# Fitting a minibinder to an ArsR-type protein, one swap at a time

Let's begin with the surface our binder covers. It is mostly helical, with hydrophobic side chains set among histidines and serines, and it runs into a loop that carries a valine and an arginine. It belongs to an HTH arsR-type domain-containing protein from Planococcaceae, and our sequence may be just one domain of that protein.

Here is the target: MDYIALEQYLKGIGDQNRLRILTYLMHESLCVCELTELLDMTQPAISQHMRKLKTADIVSEEKRGRWTIWSLNVRHPQYPVLIHLLSLLPAPARTVEDLIIEGKKVMCEE

And here is the starting minibinder, 77 residues long: HIPSFDDLSEEEKKLLREKLKKLEELKEENKNNPEAFDMMYQSVAFFELAANSGNLEQALKLFDIFIKGYKKFMAQQ

Computed backbone of the complex, before any changes:
Amino acid sequence: MDYIALEQYLKGIGDQNRLRILTYLMHESLCVCELTELLDMTQPAISQHMRKLKTADIVSEEKRGRWTIWSLNVRHPQYPVLIHLLSLLPAPARTVEDLIIEGKKVMCEE
Amino acid sequence: HIPSFDDLSEEEKKLLREKLKKLEELKEENKNNPEAFDMMYQSVAFFELAANSGNLEQALKLFDIFIKGYKKFMAQQ
């Protein structure tokens, strides 16, 4: 890793809302609509954040039917250091289990 | 007083030692796979840092996430 690569990585994660997204993705893969419900953000705002994270190679996407599923890029050389940083943050206020209980979990496997 | 591993109960210490042993085993299993070895080497280091600081909650969180990440990594191989 060089100074340019590290700068791009730090700029990729250096946003409060992107850190909140990453904290959810640390636990499981999610689609944009699930992130919208968990974070109380608009779909366009979440999608813009996911594009920035993807450009920095921090997340990866997978197509499942019509759904795009987002995950952390576990092959990124800085993945373990990212997990360490995220582990310092408080637990998210809402969980995927809360979405299931509320009947808001999207079945991204259609 | 600075919290440390020694502040944990004997049961908590035993649990963390068992978790560390598992991470070390996965690291050794991949000694000939540089990418996986590096991932597991860092995972061990961050787990030990949390455990040595006496931060049980953080250490257990890191273990669970690193194990899940390892499984996902190997599924992509």
């Amino acid at each position: 890793m060089d100074y340019i690569a590290l700068e791009q990585y730090l700029k990729g994660i250096g946003d409060q809302n992107r850190l909140r997204i990453l904290t959810y993705l640390m636990h499981e893969s999610l689609c944009v609509c699930e992130l919208t419900e968990l974070l109380d953000m608009t779909q366009p705002a979440i999608s813009q954040h996911m594009r920035k994270l993807k450009t920095a190679d921090i997340v990866s996407e997978e197509k499942r039917g019509r759904w795009t599923i987002w995950s952390l890029n576990v092959r990124h050389p800085q993945y373990p250091v990212l997990i360490h940083l995220l582990s310092l943050l408080p637990a998210p206020a809402r969980t995927v289990e809360d979405l299931i209980i509320e009947g808001k979990k999207v079945m991204c496997e259609e | 007083h600075i919290p440390s591993f020694d502040d944990l109960s004997e049961e908590e210490k035993k649990l963390l030692r068992e978790k560390l042993k598992k991470l070390e085993e996965l690291k050794e299993e991949n000694k000939n796979n540089p990418e996986a070895f590096d991932m597991m080497y860092q995972s061990v280091a961050f787990f030990e840092l949390a455990a040595n600081s006496g931060n049980l909650e953080q250490a257990l969180k890191l273990f669970d996430i690193f194990i899940k990440g390892y499984k996902k990594f190997m599924a992509q191989q």

The binder meets the target with its second and third helices. Every structure and outcome we discuss is computed, and none comes from a measurement. Each mutant carries one swap, chosen by a script, and we compare it with the parent, meaning the best design so far.

## Q58T

We start on binder helix 3, swapping Q58 for threonine. The glutamine forms a hydrogen bond with the target's S87.

Predicted binding is weaker, so we keep Q58. Threonine only grazes S87. It is still polar, but probably too short to make the same bond.

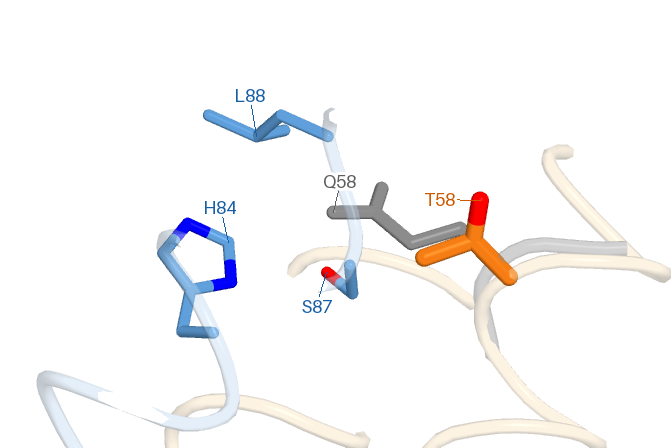
Here is Q58T near target H84, S87 and L88, with the old side chain in gray, the new one in orange and the target's residues in blue. Here and below, any dashes link polar atoms that lie close in one sampled model; the description keeps to bonds found in a majority of the models.

## I65V

Further along helix 3, I65 rests against the target's M26 and I83. Valine keeps the branched, hydrophobic character with one carbon fewer.

This gives stronger predicted binding, and the mutant becomes our parent. V65 holds the same partners, while the binder's K61 gains contact with target M26 and H27. Perhaps the smaller side chain lets this stretch of helix settle more comfortably.

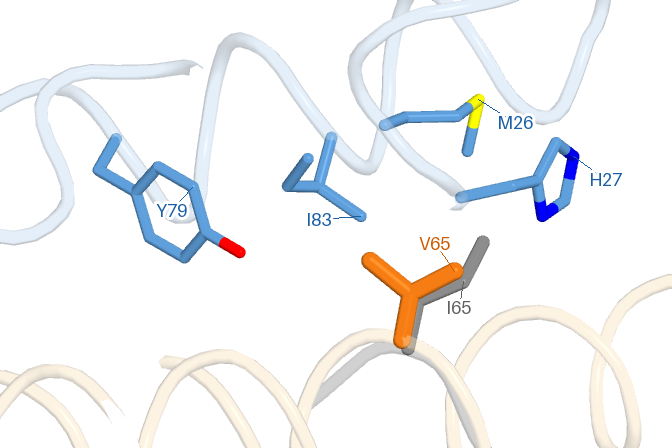
The I65V swap is shown with target M26, H27, Y79 and I83.

## F46L

Now cross to helix 2, where the ring of F46 lies against target P80, V81 and H84. We replace it with leucine.

The prediction is for weaker binding, and F46 stays. Leucine reaches the same residues. Elsewhere, binder Q42 gains a hydrogen bond to the backbone of target P77, and binder K61 loses target M26. The cost may come from a shift in how the binder sits, more than from losing the ring itself.

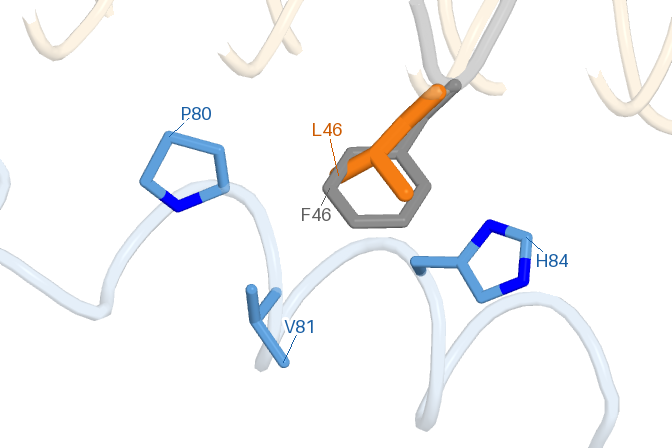
We see F46L beside the target's P80, V81 and H84.

## K72W

On helix 3, K72 hydrogen-bonds to the target's S71 and the backbone of its L72, and leans on its V74. Suppose we put tryptophan there.

Predicted binding is far weaker, so lysine remains. The mutant cannot be placed reliably on the target, leaving us no new contacts to read. A rigid, bulky ring is plausibly a poor substitute for a flexible chain with a polar tip.

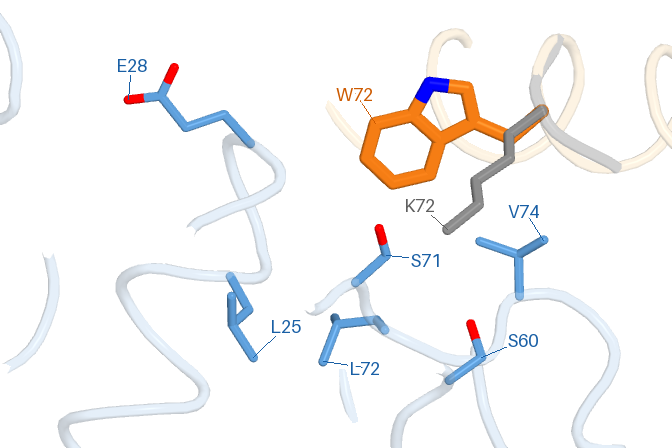
K72W appears among target L25, E28, S60, S71, L72 and V74.

## V65N

Back to the binder's V65, which touches target M26 and I83. Asparagine is similar in size, but ends in a polar amide.

The mutant is predicted to bind more weakly, and we hold on to valine. N65 keeps both neighbours and adds a backbone hydrogen bond with target Y79, while binder K61 loses target H27. That bond probably fails to repay the cost of taking an amide out of water and setting it among hydrophobic groups.

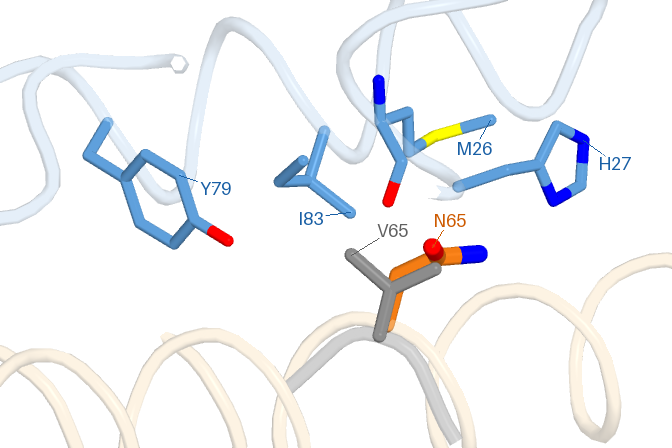
This view shows V65N with target M26, H27, Y79 and I83.

## F66Y

Next door on helix 3, F66 covers the target's P80 and I83. Tyrosine adds a hydroxyl to the end of that ring.

Binding comes out stronger in the prediction, so Y66 joins V65 in the parent. The ring keeps its partners, and there is a new hydrogen bond to the backbone of target P80. Adding a polar anchor while preserving the packing likely explains the gain, even though binder Q76 loses touch with target R75.

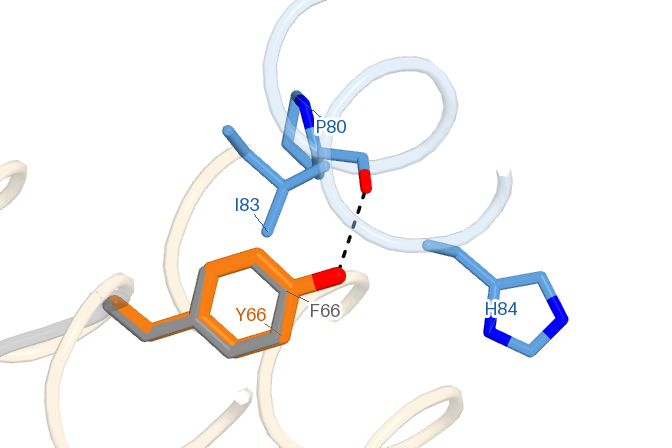
F66Y is drawn against the target's P80, I83 and H84.

## F46L alongside Y66

With tyrosine at binder position 66, we repeat the leucine swap on helix 2. In this parent, F46 still contacts target P80, V81 and H84.

Predicted binding is essentially unchanged, and the parent keeps F46. Leucine again holds the same neighbours. Binder Q42 bonds to the backbone of target P77, and binder Q58 and L62 pick up target H84, while binder M39 loses target Y79. These changes may cancel out. Notice that one swap can fare differently in different parents.

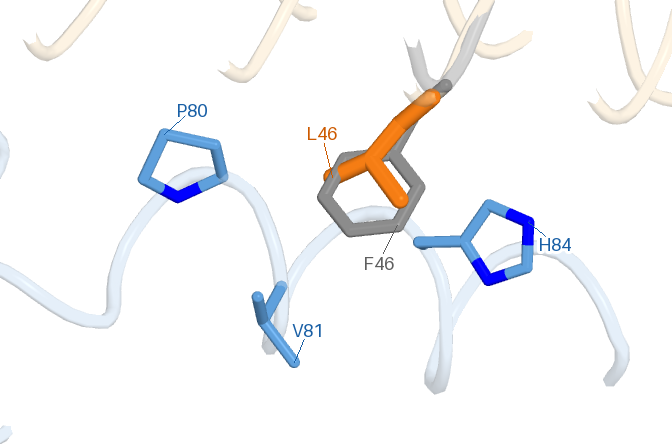
Target P80, V81 and H84 accompany this view of F46L.

## E35Y

Also on helix 2, E35 forms a salt bridge with the target's R75. This mutant trades the acid for tyrosine.

The result is much weaker predicted binding, so E35 is retained. Tyrosine finds no lasting partner on the target, and binder K61 slips away from target M26. An aromatic ring can stack against arginine in principle, but here the charge pairing seems to be what counts.

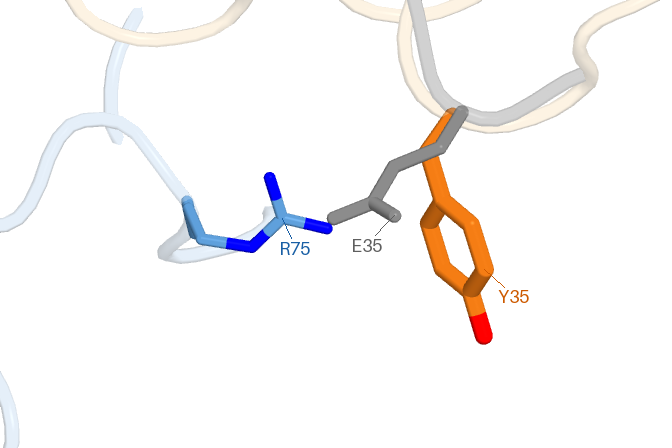
E35Y is pictured with the target's R75.

## Y66M

Recall that the binder's Y66 lies on target P80 and I83 and bonds to the P80 backbone. We now try methionine, which is flexible and hydrophobic.

Predicted binding becomes far weaker, and tyrosine stays. M66 merely brushes I83, giving up both the hydrogen bond and the packing at P80. New contacts from binder L49, Q58 and Q76 apparently cannot make up the loss.

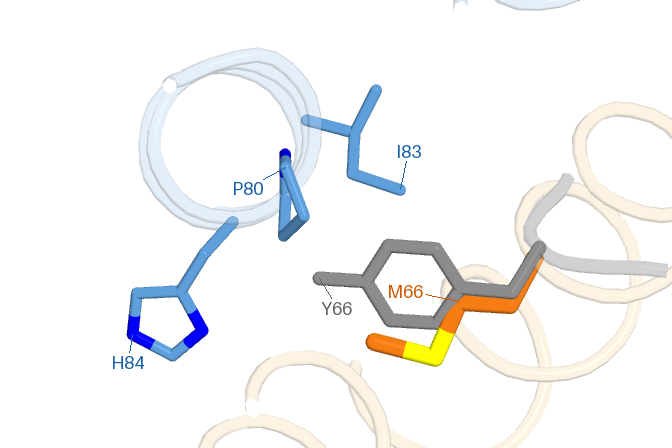
Here we have Y66M with target P80, I83 and H84.

## Y66L

What about leucine in the same place? A branched hydrocarbon replaces the tyrosine that touches target P80 and I83 and bonds to the backbone.

This mutant also has much weaker predicted binding, and we set it aside. Leucine does sit against I83, but it misses P80, and the binder's other contacts rearrange. Together with methionine, it suggests that an aromatic ring is what lets this position span both target residues.

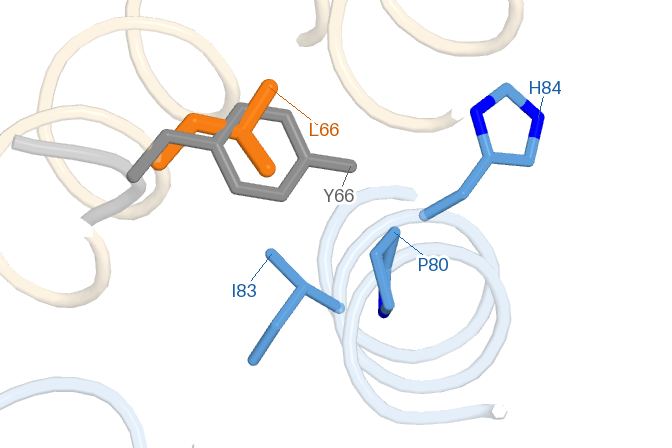
The close-up places Y66L beside target P80, I83 and H84.

## G69W

G69, on helix 3, makes only glancing contact with the target's V74 and Y79. Tryptophan takes us from the smallest residue to the largest.

We get far weaker predicted binding, so glycine remains. No dependable bound arrangement emerges for this mutant. The likely reading is that the helix passes too close to the target to admit such a ring: light contact need not mean spare room.

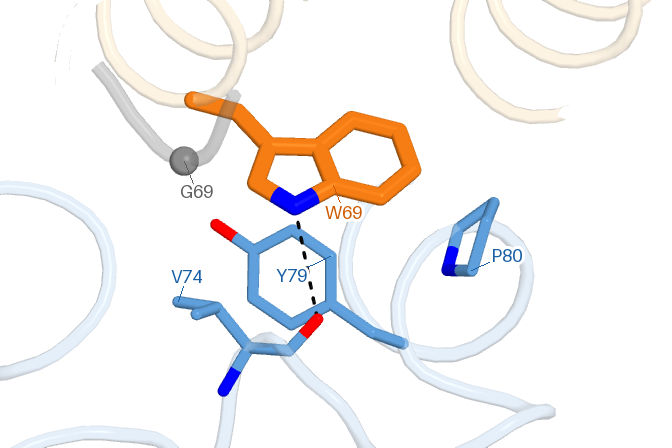
G69W is shown near the target's V74, Y79 and P80.

## F73W

One turn further along helix 3, F73 lies against V74 and R75 in the target's loop. The swap enlarges its ring to tryptophan's.

Binding is predicted to be much weaker, and F73 stays. Tryptophan touches the same residues, so the contacts do not explain the drop. Its size or shape may fit the loop less well.

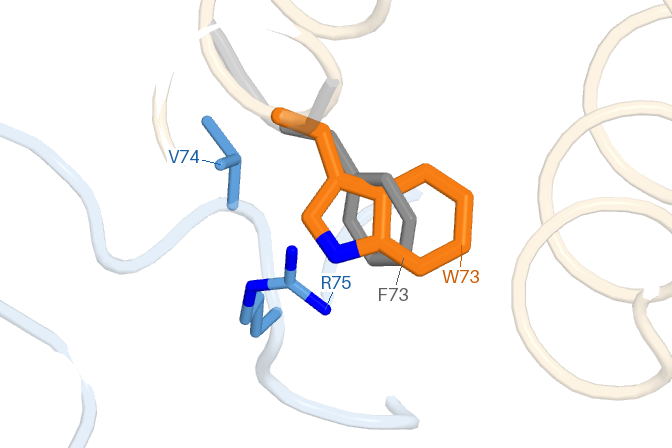
We look at F73W with target V74 and R75.

## F73Q

Take that same phenylalanine, resting on target V74 and R75, and make it glutamine.

Predicted binding is weaker, leaving the parent as it is. Q73 bonds to the backbone of V74 but gives up the ring's packing, while binder Q76 comes into contact with R75. The hydrogen bond seems worth less here than a well-fitted nonpolar face.

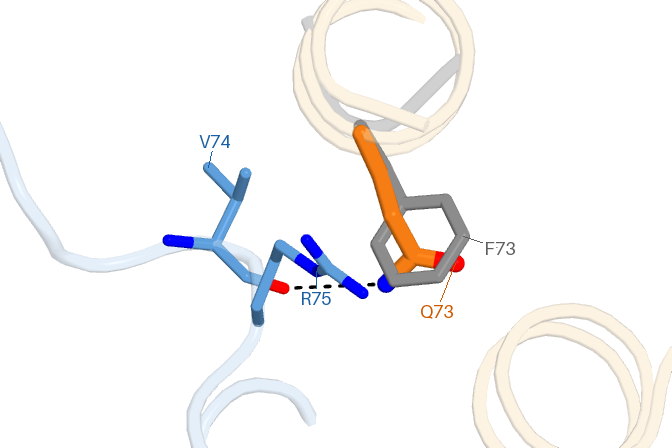
The target's V74 and R75 are drawn alongside F73Q.

## K61M

Earlier in helix 3, K61 leans on the target's M26 and S87. Methionine offers another long, unbranched chain, without the charge.

Here predicted binding is stronger, and we carry M61 forward with V65 and Y66. It keeps both partners and adds target H27. Lysine was probably contributing mainly through its hydrocarbon stem, and methionine can do that without a charged tip that needs water.

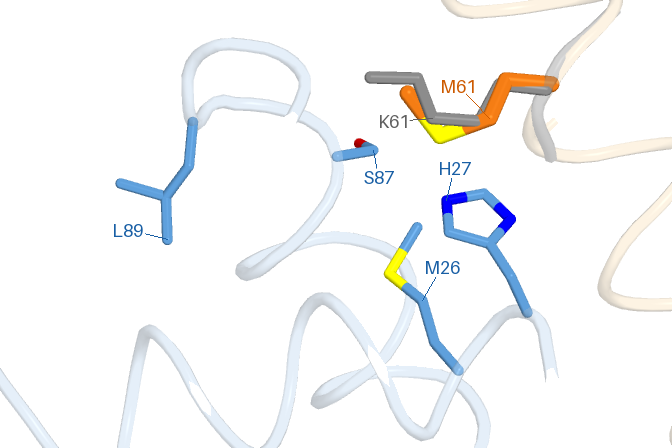
K61M appears with target M26, H27, S87 and L89.

## Q42F

On helix 2, the parent's Q42 sits against target P80. We swap it for phenylalanine.

Weaker predicted binding follows, so glutamine is kept. The ring also touches P80 and gains no other partner. Aromatic rings often pair well with proline, and these contacts offer no clear reason for the loss.

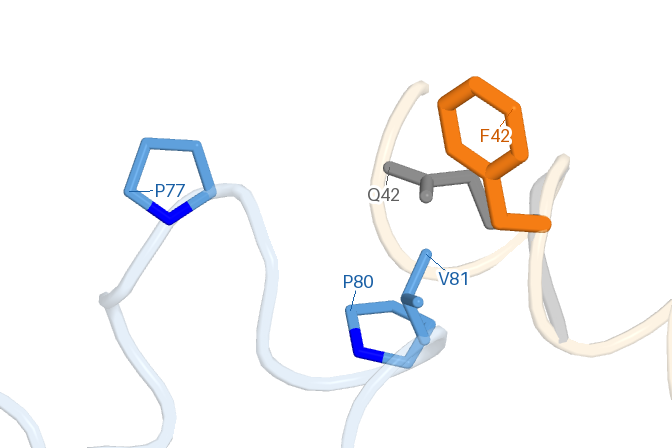
This is Q42F beside the target's P77, P80 and V81.

## L62N

L62, on helix 3, contacts the target's I83 and S87. Asparagine has a similar outline with a polar end.

The swap makes predicted binding weaker, and leucine stays. N62 hydrogen-bonds to S87 but lets go of I83, while binder L49 gains contact with target H84. As at binder position 73, trading hydrophobic packing for a hydrogen bond looks like a poor exchange.

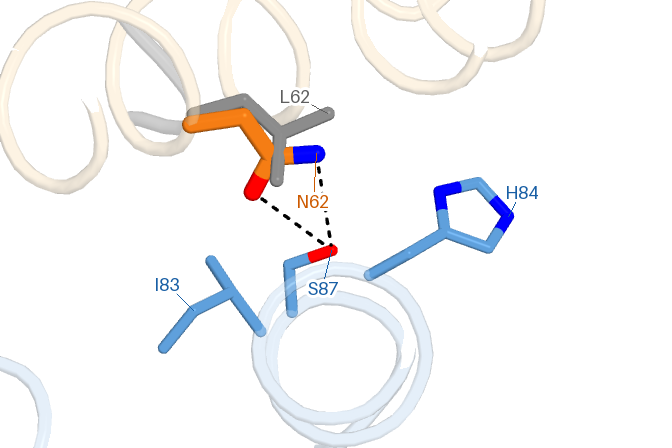
L62N is displayed with target I83, H84 and S87.

## Q42L

We return to the binder's Q42 and its contact with target P80, this time with leucine, which is closer to glutamine in size.

Again the prediction is weaker binding, and Q42 remains. Leucine still meets P80, so the contacts leave the cause open. Since both hydrophobic replacements fall short, the amide may matter: in some of our models it bonds to the backbone of target P77.

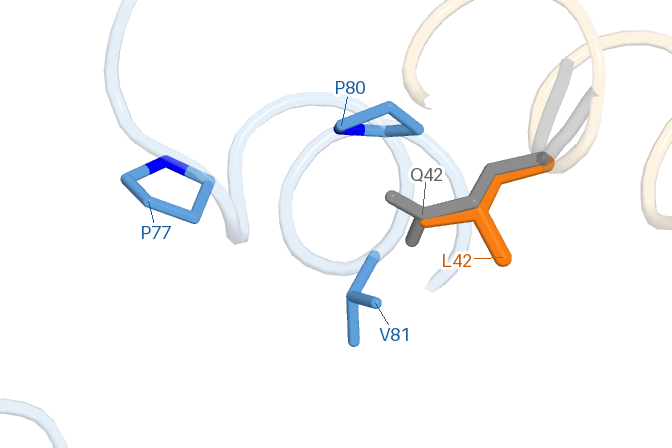
Target P77, P80 and V81 are shown with Q42L.

## L49P

L49, on helix 2, only just reaches the target's H84. This mutant puts proline in its place.

Predicted binding turns out weaker, so we keep leucine. P49 has no consistent contact with the target. Proline lacks the backbone NH that a helix uses for hydrogen bonding, so it may disturb the helix that presents the binder's Q42 and F46.

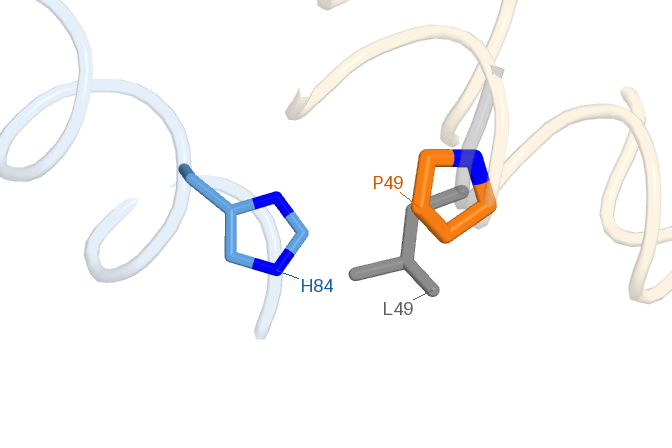
We see L49P next to the target's H84.

## I65V, F66Y and K61M together

Our best design carries these three swaps, all on helix 3, and its predicted binding is far stronger than that of the starting design. Its interface is modelled with confidence, although whether it really binds is unknown.

Here is its sequence: HIPSFDDLSEEEKKLLREKLKKLEELKEENKNNPEAFDMMYQSVAFFELAANSGNLEQALMLFDVYIKGYKKFMAQQ

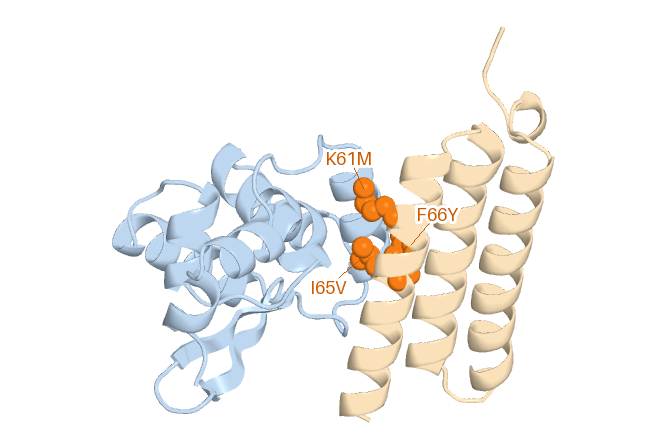
The whole final complex has the target in pale blue, the binder in pale orange and the side chains that differ from the start as orange spheres.

So what does this target want? Over its M26, P80 and I83, the predictions favor closely fitted, largely nonpolar side chains from binder helix 3: methionine at 61, leucine at 62 and a compact valine at 65. At binder position 66 they favor an aromatic ring, preferably tyrosine, which also bonds to the target's backbone. On helix 2, F46 covers target P80, V81 and H84, though leucine does about as well once Y66 is present.

Around that centre, they favor an acid at binder position 35 facing target R75, and phenylalanine at 73 against the same loop. They also prefer the binder's long polar side chains: Q42 beside target P80, Q58 reaching target S87, and K72, which rests on target V74 and in the final model bonds to target S29.

And they advise against tryptophan at binder positions 69, 72 and 73, proline at 49, and amides in place of the hydrophobic residues at 62, 65 and 73. The new hydrogen bond they do reward, at position 66, comes with the ring's packing left intact.